Antibody replacements against a Priestia helix-turn-helix protein

The target was a helix-turn-helix domain-containing protein from Priestia: MTFEQMLKDALEEALAPIKRDIEELKSASSLSKYGPVLTVTELMDFLKIGRTKATELVSRPDFPVIRACGIKVPTHLLMEWIEQNTEWVQHNTKYFNQAVM

The starting binder was an antibody Fv: VH: EVKLVESGGGLVKPGGSLKLSCAASGFTLSDYSMSWVRQTADKRLEWVASIDIDDFILYSGSVKGRFTISRDIARNILYLQMSSLRSEDTAMYYCARDNIFYRYFEYWGQGTLVTVSA VL: DVVVTQTPLSLPVSLGDQASISCRSSQSVLGPFGTNLLEWYLQKPGQSPKLLIYKASDRLSGVPDRFSGSGSGTDFTLKISRVEAEDLGVYYCFQRGQGSYTFGGGTKLEIK

Predicted starting complex, target first:
């Protein structure tokens, strides 16, 4: 390993925590423009999915919904669901395609 | 009572095929994410494949293209079709059910042994 | 290619001892909202594995409080404050923070 490569490796290692912190801040801020609950239309906009996919998603027994006044999705529970279903979101939505959000 | 029972293991030559079954009782298979996890003789565990509630499927790199996870909802059975078997596929194969919310392996079967030997 | 390394591979103890098991992931296990997607399992002889801890530090209901998990990102620890005979077996950490889900190599907790 050359000195130049050792320096590049050290720099990449030092920057990794900062890059991770930026991604976490972007993810948290992406819900700030919505209220404490989302409508189905807001869910579609947030995840970048069509109505057919959104209808299927809110029908899943593991997906967090409130049905008292139409379908509403609590934002904090949506965040938890995304954390547990990251690969599904990556493959079935355009959410992560927002250029690092 | 949640119960998972694997079957279909056995001795097979390299290049051969086997189909494993996991009979589920005490819950509806389509309501949960299900996985196959294998354990080699040295006690290492390896995740093999998962299928979720809406049939979204993931495979480990070691089996992708050779194994197929599927399920029969009417019979409440999870399957693993294994093809192009290699000696490194020799393992005890478990099926596992996730907790519905926190994607950890909540219930496991007893396992079925697959031996791939010339 | 996430590699998960557990140390030690074997941990001989006397009953009542404190035990500590390390799990290190080659890549961060944090989800997009900061959750550590790391689990600890115990496999007793002749049994399938059973969950102890999820999200790095959350004990499953019924798991004694002598078990505690800690750590974040890449480095994690499972501690057992007073080892009992029922705690013997092989411990595994498991990461699901990357698309390739990976177990650690296991740590055998056994009597000296």
């Amino acid at each position: 390993m050359t000195f130049e490569q050792m320096l590049k490796d050290a720099l990449e290692e030092a920057l990794a925590p900062i890059k991770r912190d930026i991604e976490e801040l972007k993810s948290a801020s992406s819900l700030s423009k919505y209220g404490p609950v989302l409508t189905v239309t807001e869910l579609m906009d947030f995840l970048k999915i069509g109505r057919t996919k959104a209808t299927e998603l809110v029908s899943r027994p593991d997906f967090p919904v409130i049905r008292a006044c139409g379908i509403k999705v609590p934002t904090h529970l949506l965040m938890e669901w995304i954390e547990q279903n990251t690969e599904w979101v990556q493959h079935n939505t355009k959410y992560f395609n927002q250029a690092v959000m | 009572e949640v119960k998972l029972v694997e079957s279909g293991g056995g001795l097979v030559k390299p290049g051969g095929s086997l189909k494993l079954s996991c009979a589920a009782s005490g819950f509806t298979l389509s309501d949960y994410s299900m996985s196959w996890v294998r354990q080699t003789a040295d006690k290492r565990l390896e995740w093999v494949a998962s299928i979720d509630i809406d049939d979204f499927i993931l495979y480990s790199g070691s089996v992708k293209g050779r194994f197929t996870i599927s399920r029969d909802i009417a019979r409440n059975i999870l399957y693993l079709q294994m093809s192009s078997l290699r000696s490194e596929d020799t393992a005890m194969y478990y099926c596992a059910r996730d907790n519905i919310f926190y994607r950890y392996f909540e219930y496991w079967g007893q396992g079925t042994l697959v031996t791939v030997s010339a | 290619d996430v590699v998960v390394t557990q140390t030690p591979l074997s941990l001989p103890v006397s009953l009542g001892d404190q035990a500590s098991i390390s799990c290190r992931s080659s890549q961060s296990v944090l989800g997009p909202f900061g959750t550590n997607l790391l689990e600890w399992y115990l496999q007793k002889p002749g049994q399938s594995p059973k969950l102890l801890i999820y999200k790095a530090s959350d004990r499953l209901s019924g798991v004694p409080d002598r078990f505690s998990g800690s750590g974040s990102g890449t480095d994690f620890t499972l501690k057992i404050s007073r080892v009992e005979a029922e705690d013997l077996g092989v411990y595994y950490c498991f990461q699901r923070g990357q698309g390739s889900y990976t177990f650690g190599g296991g740590t055998k907790l056994e009597i000296k």

At the site, the heavy chain met target Arg60, Pro61, Asp62 and residues from Gln84 to His91, while the light chain gathered mainly around target Glu83. Numbering is sequential along each chain. All structures and binding changes here were computed, not measured. Each candidate was made from, and compared with, the best design so far, called the parent sequence.

The first candidate had methionine in place of heavy-chain Leu58, tyrosine in place of heavy-chain Arg103, isoleucine in place of light-chain Pro32 and tyrosine in place of light-chain Phe33. Its predicted annotation was strongly affinity-reducing. No reliable bound structure emerged. The original residues had engaged target Asp62, Glu83 and Glu87, among others, but no single replacement could be blamed.

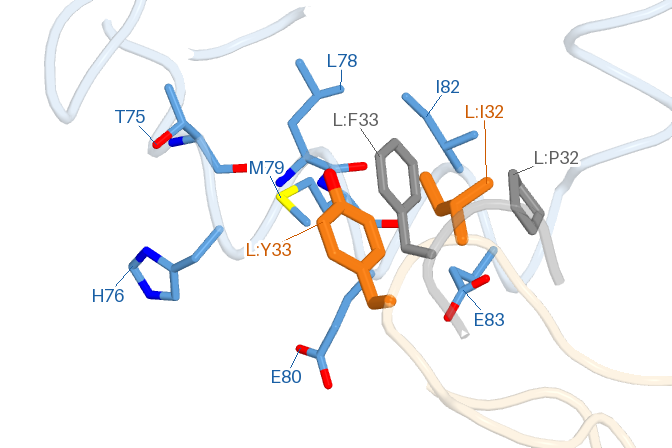
Light-chain Tyr33 and Ile32 are overlaid on the parent pose near target Met79 and Glu83, with old side chains gray, new ones orange and target residues blue. Throughout, dashed lines are the polar contacts of just the one model drawn; only those that persist from model to model count as bonds in the text.

Introduced alone, glutamine in place of light-chain Pro32 was a large setback for predicted binding. Proline had rested against target Glu83 and Phe96, and the candidate could not be placed with confidence. A long, polar side chain may have suited that spot poorly.

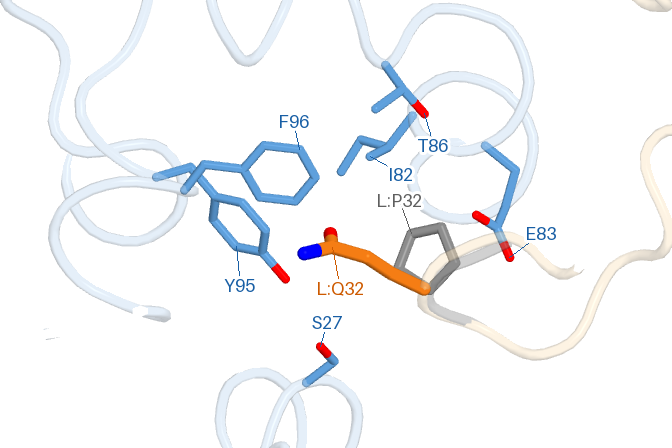
Glutamine replaces light-chain Pro32 near target Glu83 and Phe96.

Against the parent sequence, arginine in place of heavy-chain Tyr102 likely tied on modelled binding. Packing against target Gln84 gave way to a salt bridge with target Glu80, apparently an even trade. Tyrosine stayed.

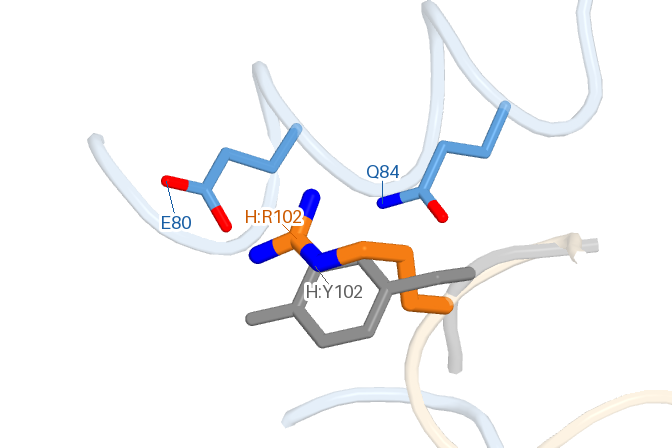
Arginine replaces heavy-chain Tyr102 near target Glu80 and Gln84.

Another candidate combined glutamate in place of heavy-chain Asp54, isoleucine in place of both light-chain Pro32 and Thr35, and arginine in place of light-chain Tyr101. What they did was sharply reduce predicted binding. The binder shifted, losing hydrogen bonds from those aspartate, threonine and tyrosine positions to target Trp88, Glu83 and Glu87, respectively. The glutamate kept a salt bridge to target Arg60, but heavy-chain Asp52 lost its own. The isoleucines' new contacts apparently did not compensate.

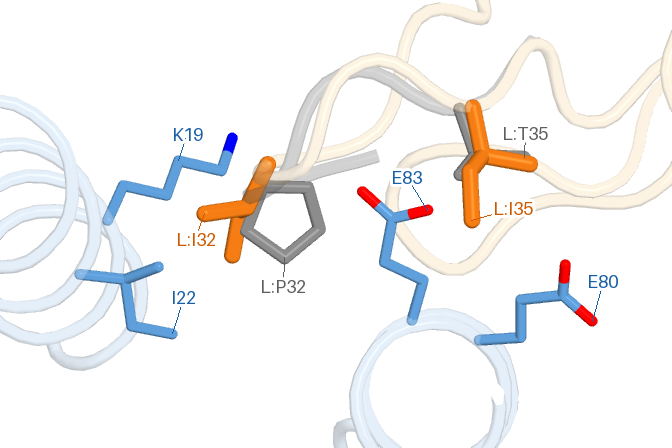
Light-chain Ile32 and Ile35 appear near target Ile22, Glu80 and Glu83, with the parent overlaid on the new pose.

The model said aspartate in place of light-chain Pro32 greatly weakened the interface. It gave no dependable pose, so repulsion from target Glu83, which proline had touched, was only a possibility. Uncharged glutamine had also fared badly.

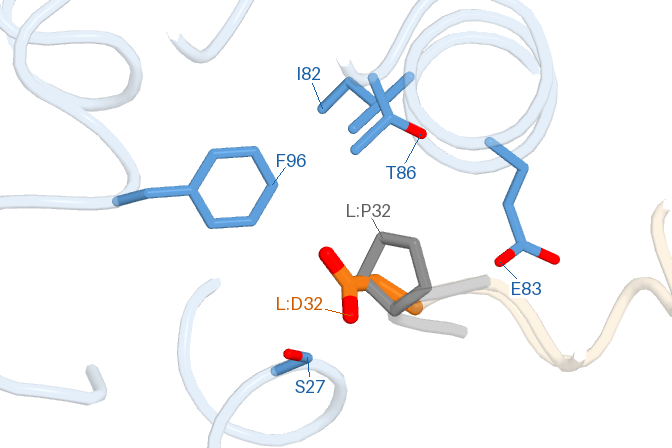
Light-chain Asp32 is overlaid on the parent pose near target Glu83 and Phe96.

With tyrosine in place of heavy-chain Leu58, predicted affinity fell steeply. Leucine had lain against target Glu87. The larger ring may have crowded that spot, though the complex was too uncertain to tell.

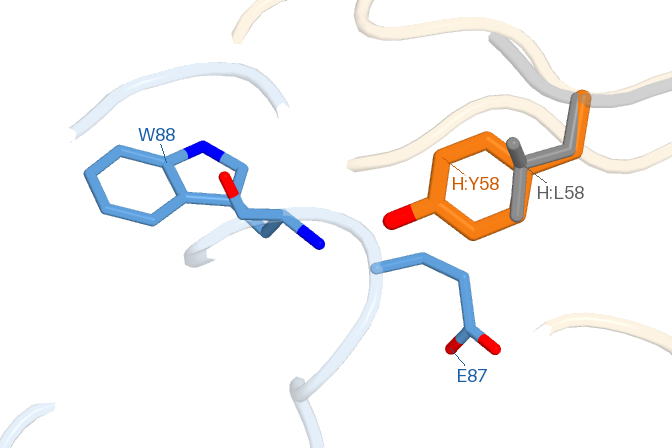
Heavy-chain Tyr58 is overlaid on the parent pose near target Glu87 and Trp88.

For arginine in place of light-chain Phe33, the computed annotation was affinity-reducing. Contact with target Met79 and the backbone hydrogen bond to target Glu83 survived, but packing against target Ser27 and Ile82 disappeared. This partly hydrophobic patch seemed to prefer phenylalanine to a flexible, charged side chain.

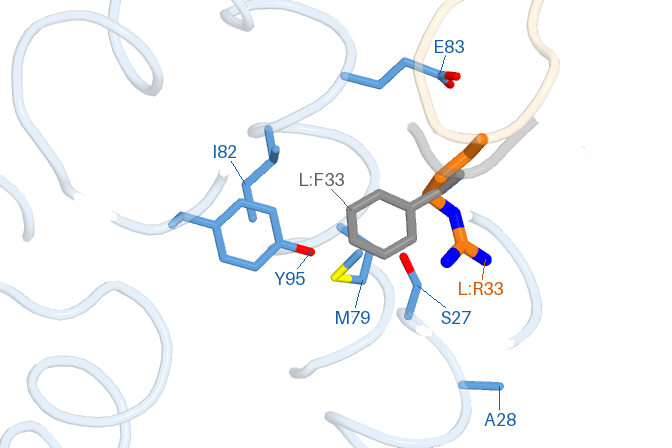
Arginine replaces light-chain Phe33 near target Ser27, Met79 and Ile82.

Introduced into this binder, lysine in place of light-chain Leu30 was neutral for predicted binding. A backbone hydrogen bond to target Arg20 replaced packing against it, while heavy-chain Asp54 lost its hydrogen bond to target Trp88. Leucine was retained.

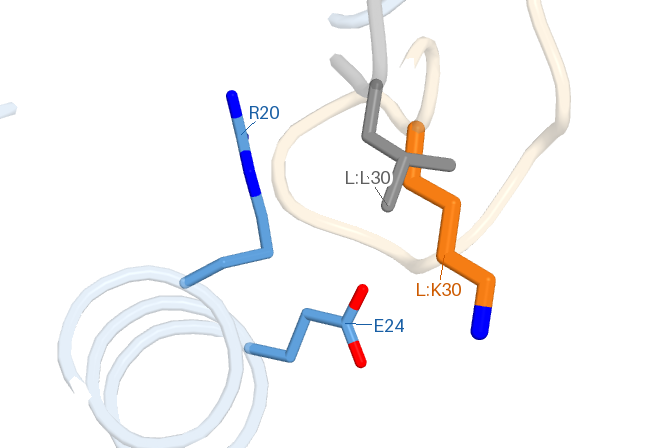
Lysine replaces light-chain Leu30 near target Arg20 and Glu24.

Against the parent sequence, arginine in place of heavy-chain Phe101 likely won on modelled binding. Phenylalanine had leaned on target Asp62, whereas arginine formed a salt bridge with target Glu80. Matching this acidic surface probably outweighed the hydrogen bond lost between light-chain Tyr101 and target Glu87. This candidate became the parent sequence.

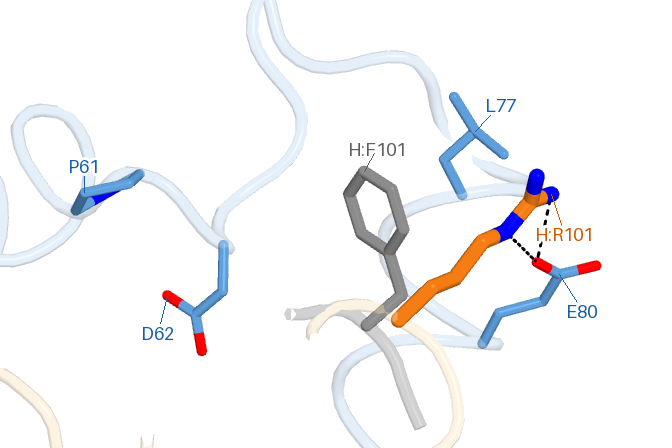
Arginine replaces heavy-chain Phe101 near target Asp62 and Glu80.

Next, the heavy chain received asparagine in place of Asp52, glutamate in place of Asp98, glycine in place of Ile100 and phenylalanine in place of Arg101. What these did, basically, was leave predicted binding as it was. Salt bridges from Asp52 and Arg101 vanished, but in a shifted pose the phenylalanine nestled among target Pro64, Leu77, Glu80 and Trp81. That packing and new hydrogen bonds to target Glu80 and Gln84 may have compensated. The parent sequence stood.

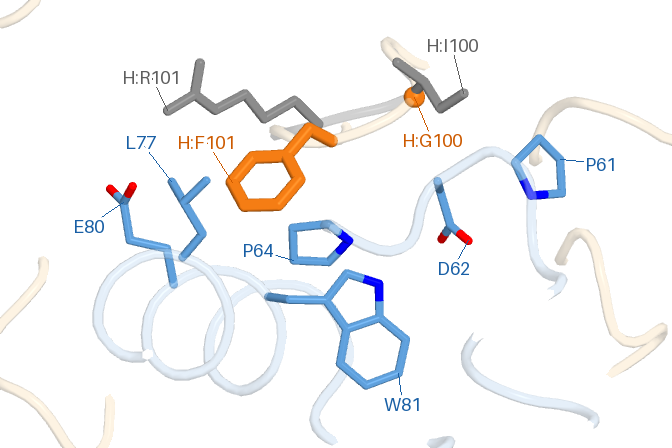
Phenylalanine and glycine replace heavy-chain Arg101 and Ile100 near target Asp62, Leu77 and Trp81.

According to the model, tryptophan in place of heavy-chain Arg103 severely weakened the interface. Arginine had made a salt bridge to target Asp62 and a hydrogen bond to target Asn85. A bulky, neutral ring presumably could not fill both roles, although no trustworthy pose was obtained.

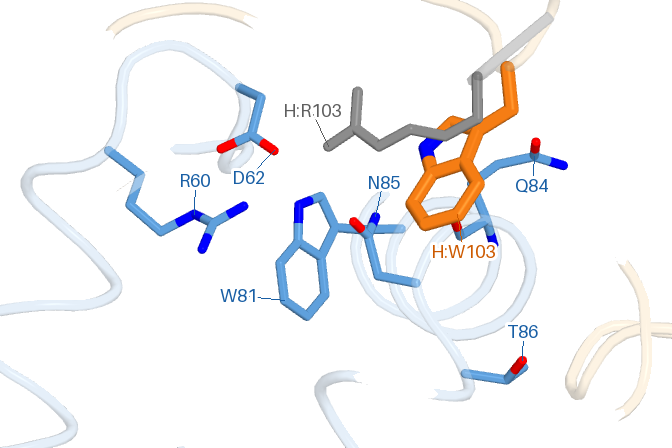
Heavy-chain Trp103 is overlaid on the parent pose near target Asp62 and Asn85.

With proline in place of heavy-chain Ile53, glycine in place of heavy-chain Asp54, asparagine in place of heavy-chain Ile100 and leucine in place of light-chain Gly97, predicted affinity rose. Proline and asparagine retained contact only with target Asp62, leucine grazed target Glu83, Thr86 and Glu87, and light-chain Phe33 reached target Tyr95. Yet heavy-chain positions 54 and 103 lost their salt bridges, so the contacts did not readily explain the gain. All four replacements were carried forward.

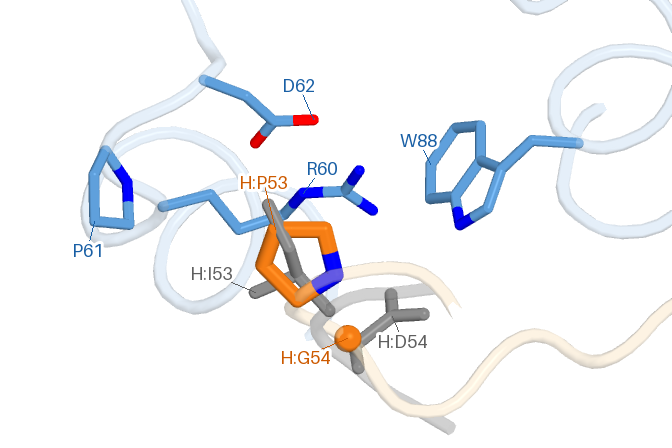
Proline and glycine replace heavy-chain Ile53 and Asp54 near target Arg60 and Asp62.

Alanine in place of light-chain Leu60 was annotated by the model as affinity-neutral. Neither residue consistently touched the target, and the replacement was not kept.

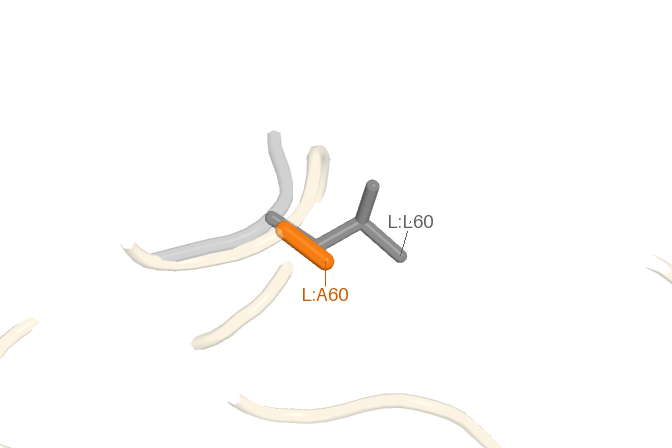
Alanine replaces light-chain Leu60, with the parent overlaid on the new pose and no target residue nearby.

Introduced into the parent sequence, asparagine in place of heavy-chain Phe56 was a major setback for predicted binding. The ring had covered target Glu87, Trp88 and His91, while asparagine only brushed the first two. Lost aromatic packing probably outweighed the polar contacts gained by the light chain.

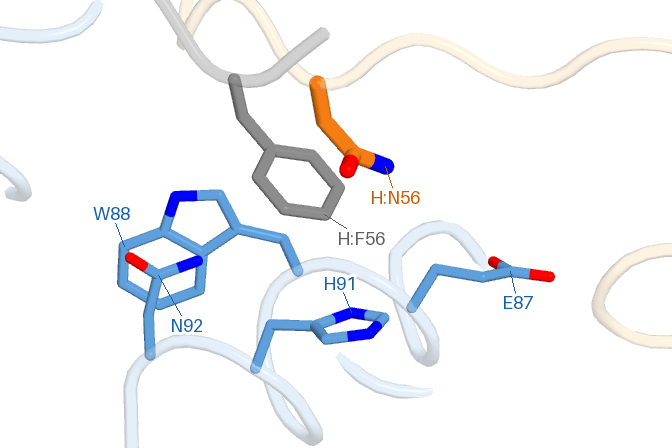
Asparagine replaces heavy-chain Phe56 near target Glu87, Trp88 and His91.

Another candidate had serine in place of heavy-chain Asp52, glutamine in place of heavy-chain Tyr102, aspartate in place of light-chain Pro32 and leucine in place of light-chain Gly99. Against the parent sequence, it likely lost on modelled binding. Despite new hydrogen bonds, including glutamine's to target Gln84, it gave up the salt bridge to target Arg60 and packing against target Tyr95 and Phe96. The individual effects could not be separated.

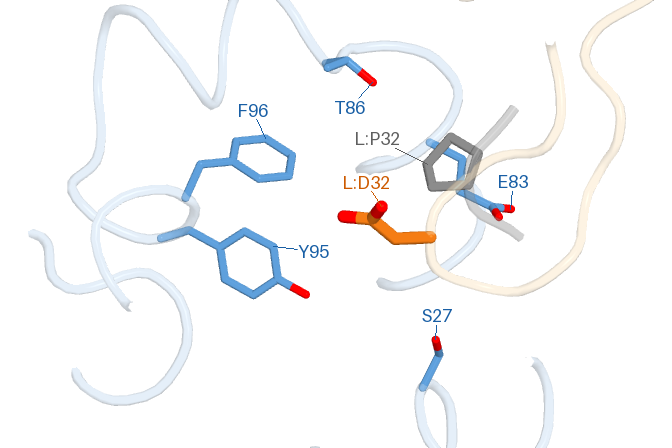
Aspartate replaces light-chain Pro32 near target Ser27, Glu83 and Phe96.

What histidine in place of heavy-chain Asp52 did was reduce predicted binding. Aspartate had paired with target Arg60, whereas histidine found no lasting partner. Hydrogen bonds gained elsewhere apparently did not make up for that charge pair.

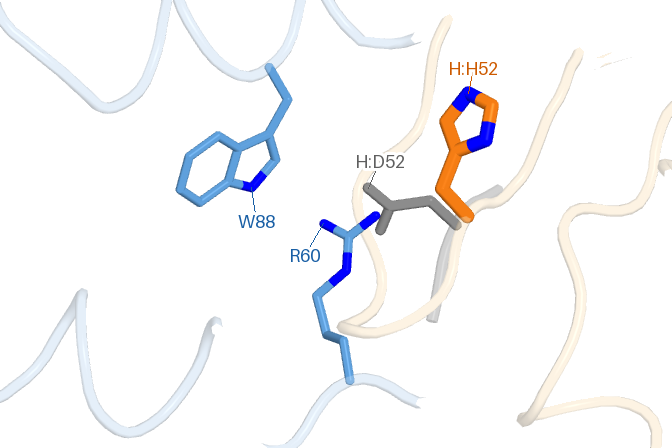
Histidine replaces heavy-chain Asp52 near target Arg60 and Trp88.

The model said that asparagine in place of heavy-chain Ser33, lysine in place of heavy-chain Tyr102, alanine in place of light-chain Pro32 and methionine in place of light-chain Leu37 together left the interface about as strong. In a shifted pose, lysine paired with target Glu80 and methionine settled against target Glu83 and Gln84, perhaps offsetting alanine's scant packing. Asparagine made no stable contact. None was kept.

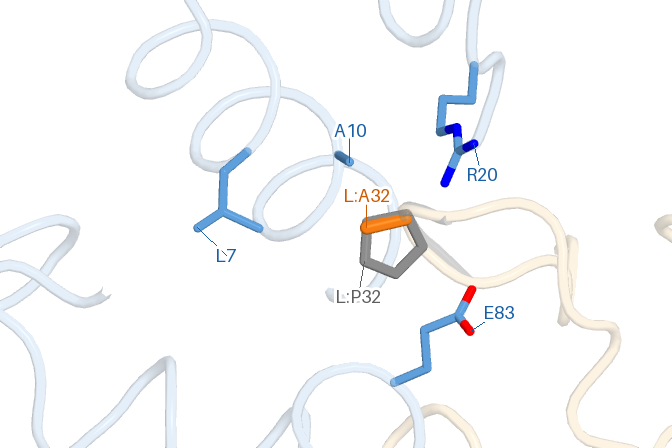
Light-chain Ala32 appears near target Leu7, Ala10 and Glu83, with the parent overlaid on the new pose.

With serine in place of heavy-chain Asp98, predicted affinity rose. Neither residue held a target contact, so the effect was presumably indirect. Heavy-chain Arg101 gained packing against target Glu80, and heavy-chain Tyr102 moved there from target Gln84. Removing a negative charge may have helped their loop settle on this acidic surface. Serine was kept.

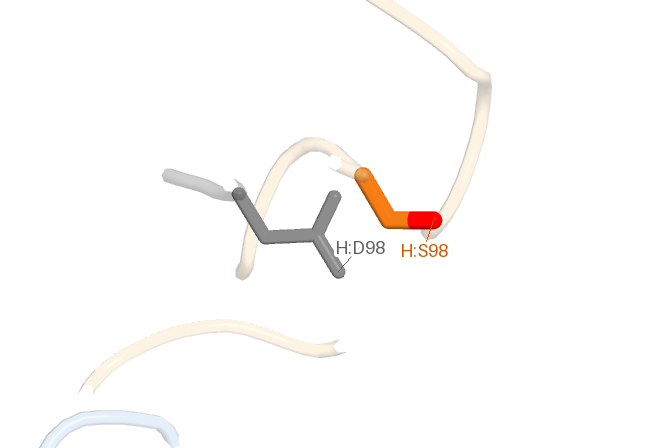
Serine replaces heavy-chain Asp98, with no target residue close enough to draw.

That candidate was the best overall, predicted to bind far better than the start: VH: EVKLVESGGGLVKPGGSLKLSCAASGFTLSDYSMSWVRQTADKRLEWVASIDPGDFILYSGSVKGRFTISRDIARNILYLQMSSLRSEDTAMYYCARSNNRYRYFEYWGQGTLVTVSA VL: DVVVTQTPLSLPVSLGDQASISCRSSQSVLGPFGTNLLEWYLQKPGQSPKLLIYKASDRLSGVPDRFSGSGSGTDFTLKISRVEAEDLGVYYCFQRLQGSYTFGGGTKLEIK

It carried heavy-chain Pro53, Gly54, Ser98, Asn100 and Arg101, plus light-chain Leu97. Its interface was confidently modelled and again included the salt bridge from heavy-chain Arg103 to target Asp62.

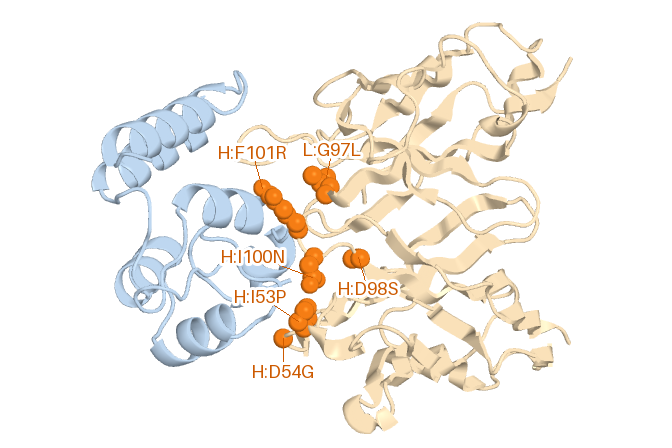
The final complex shows the target in pale blue, the binder in pale orange and side chains differing from the start as orange spheres.

Overall, the predictions favored matching the target's charges: heavy-chain Arg101 with target Glu80, heavy-chain Arg103 with target Asp62, and heavy-chain Asp52 with target Arg60. They also preferred serine to aspartate at heavy-chain position 98. For packing, they favored phenylalanine at heavy-chain position 56, against target Trp88 and His91, and at light-chain position 33, against target Met79 and Ile82. Light-chain residues 33 to 35 held target Glu83 through hydrogen bonds.

The replacements to avoid were asparagine or arginine at those respective phenylalanines, large rings at heavy-chain positions 58 and 103, and glutamine or aspartate at light-chain position 32. Giving up light-chain Pro32 or heavy-chain Asp52 came without predicted cost only alongside other replacements, in a shifted pose.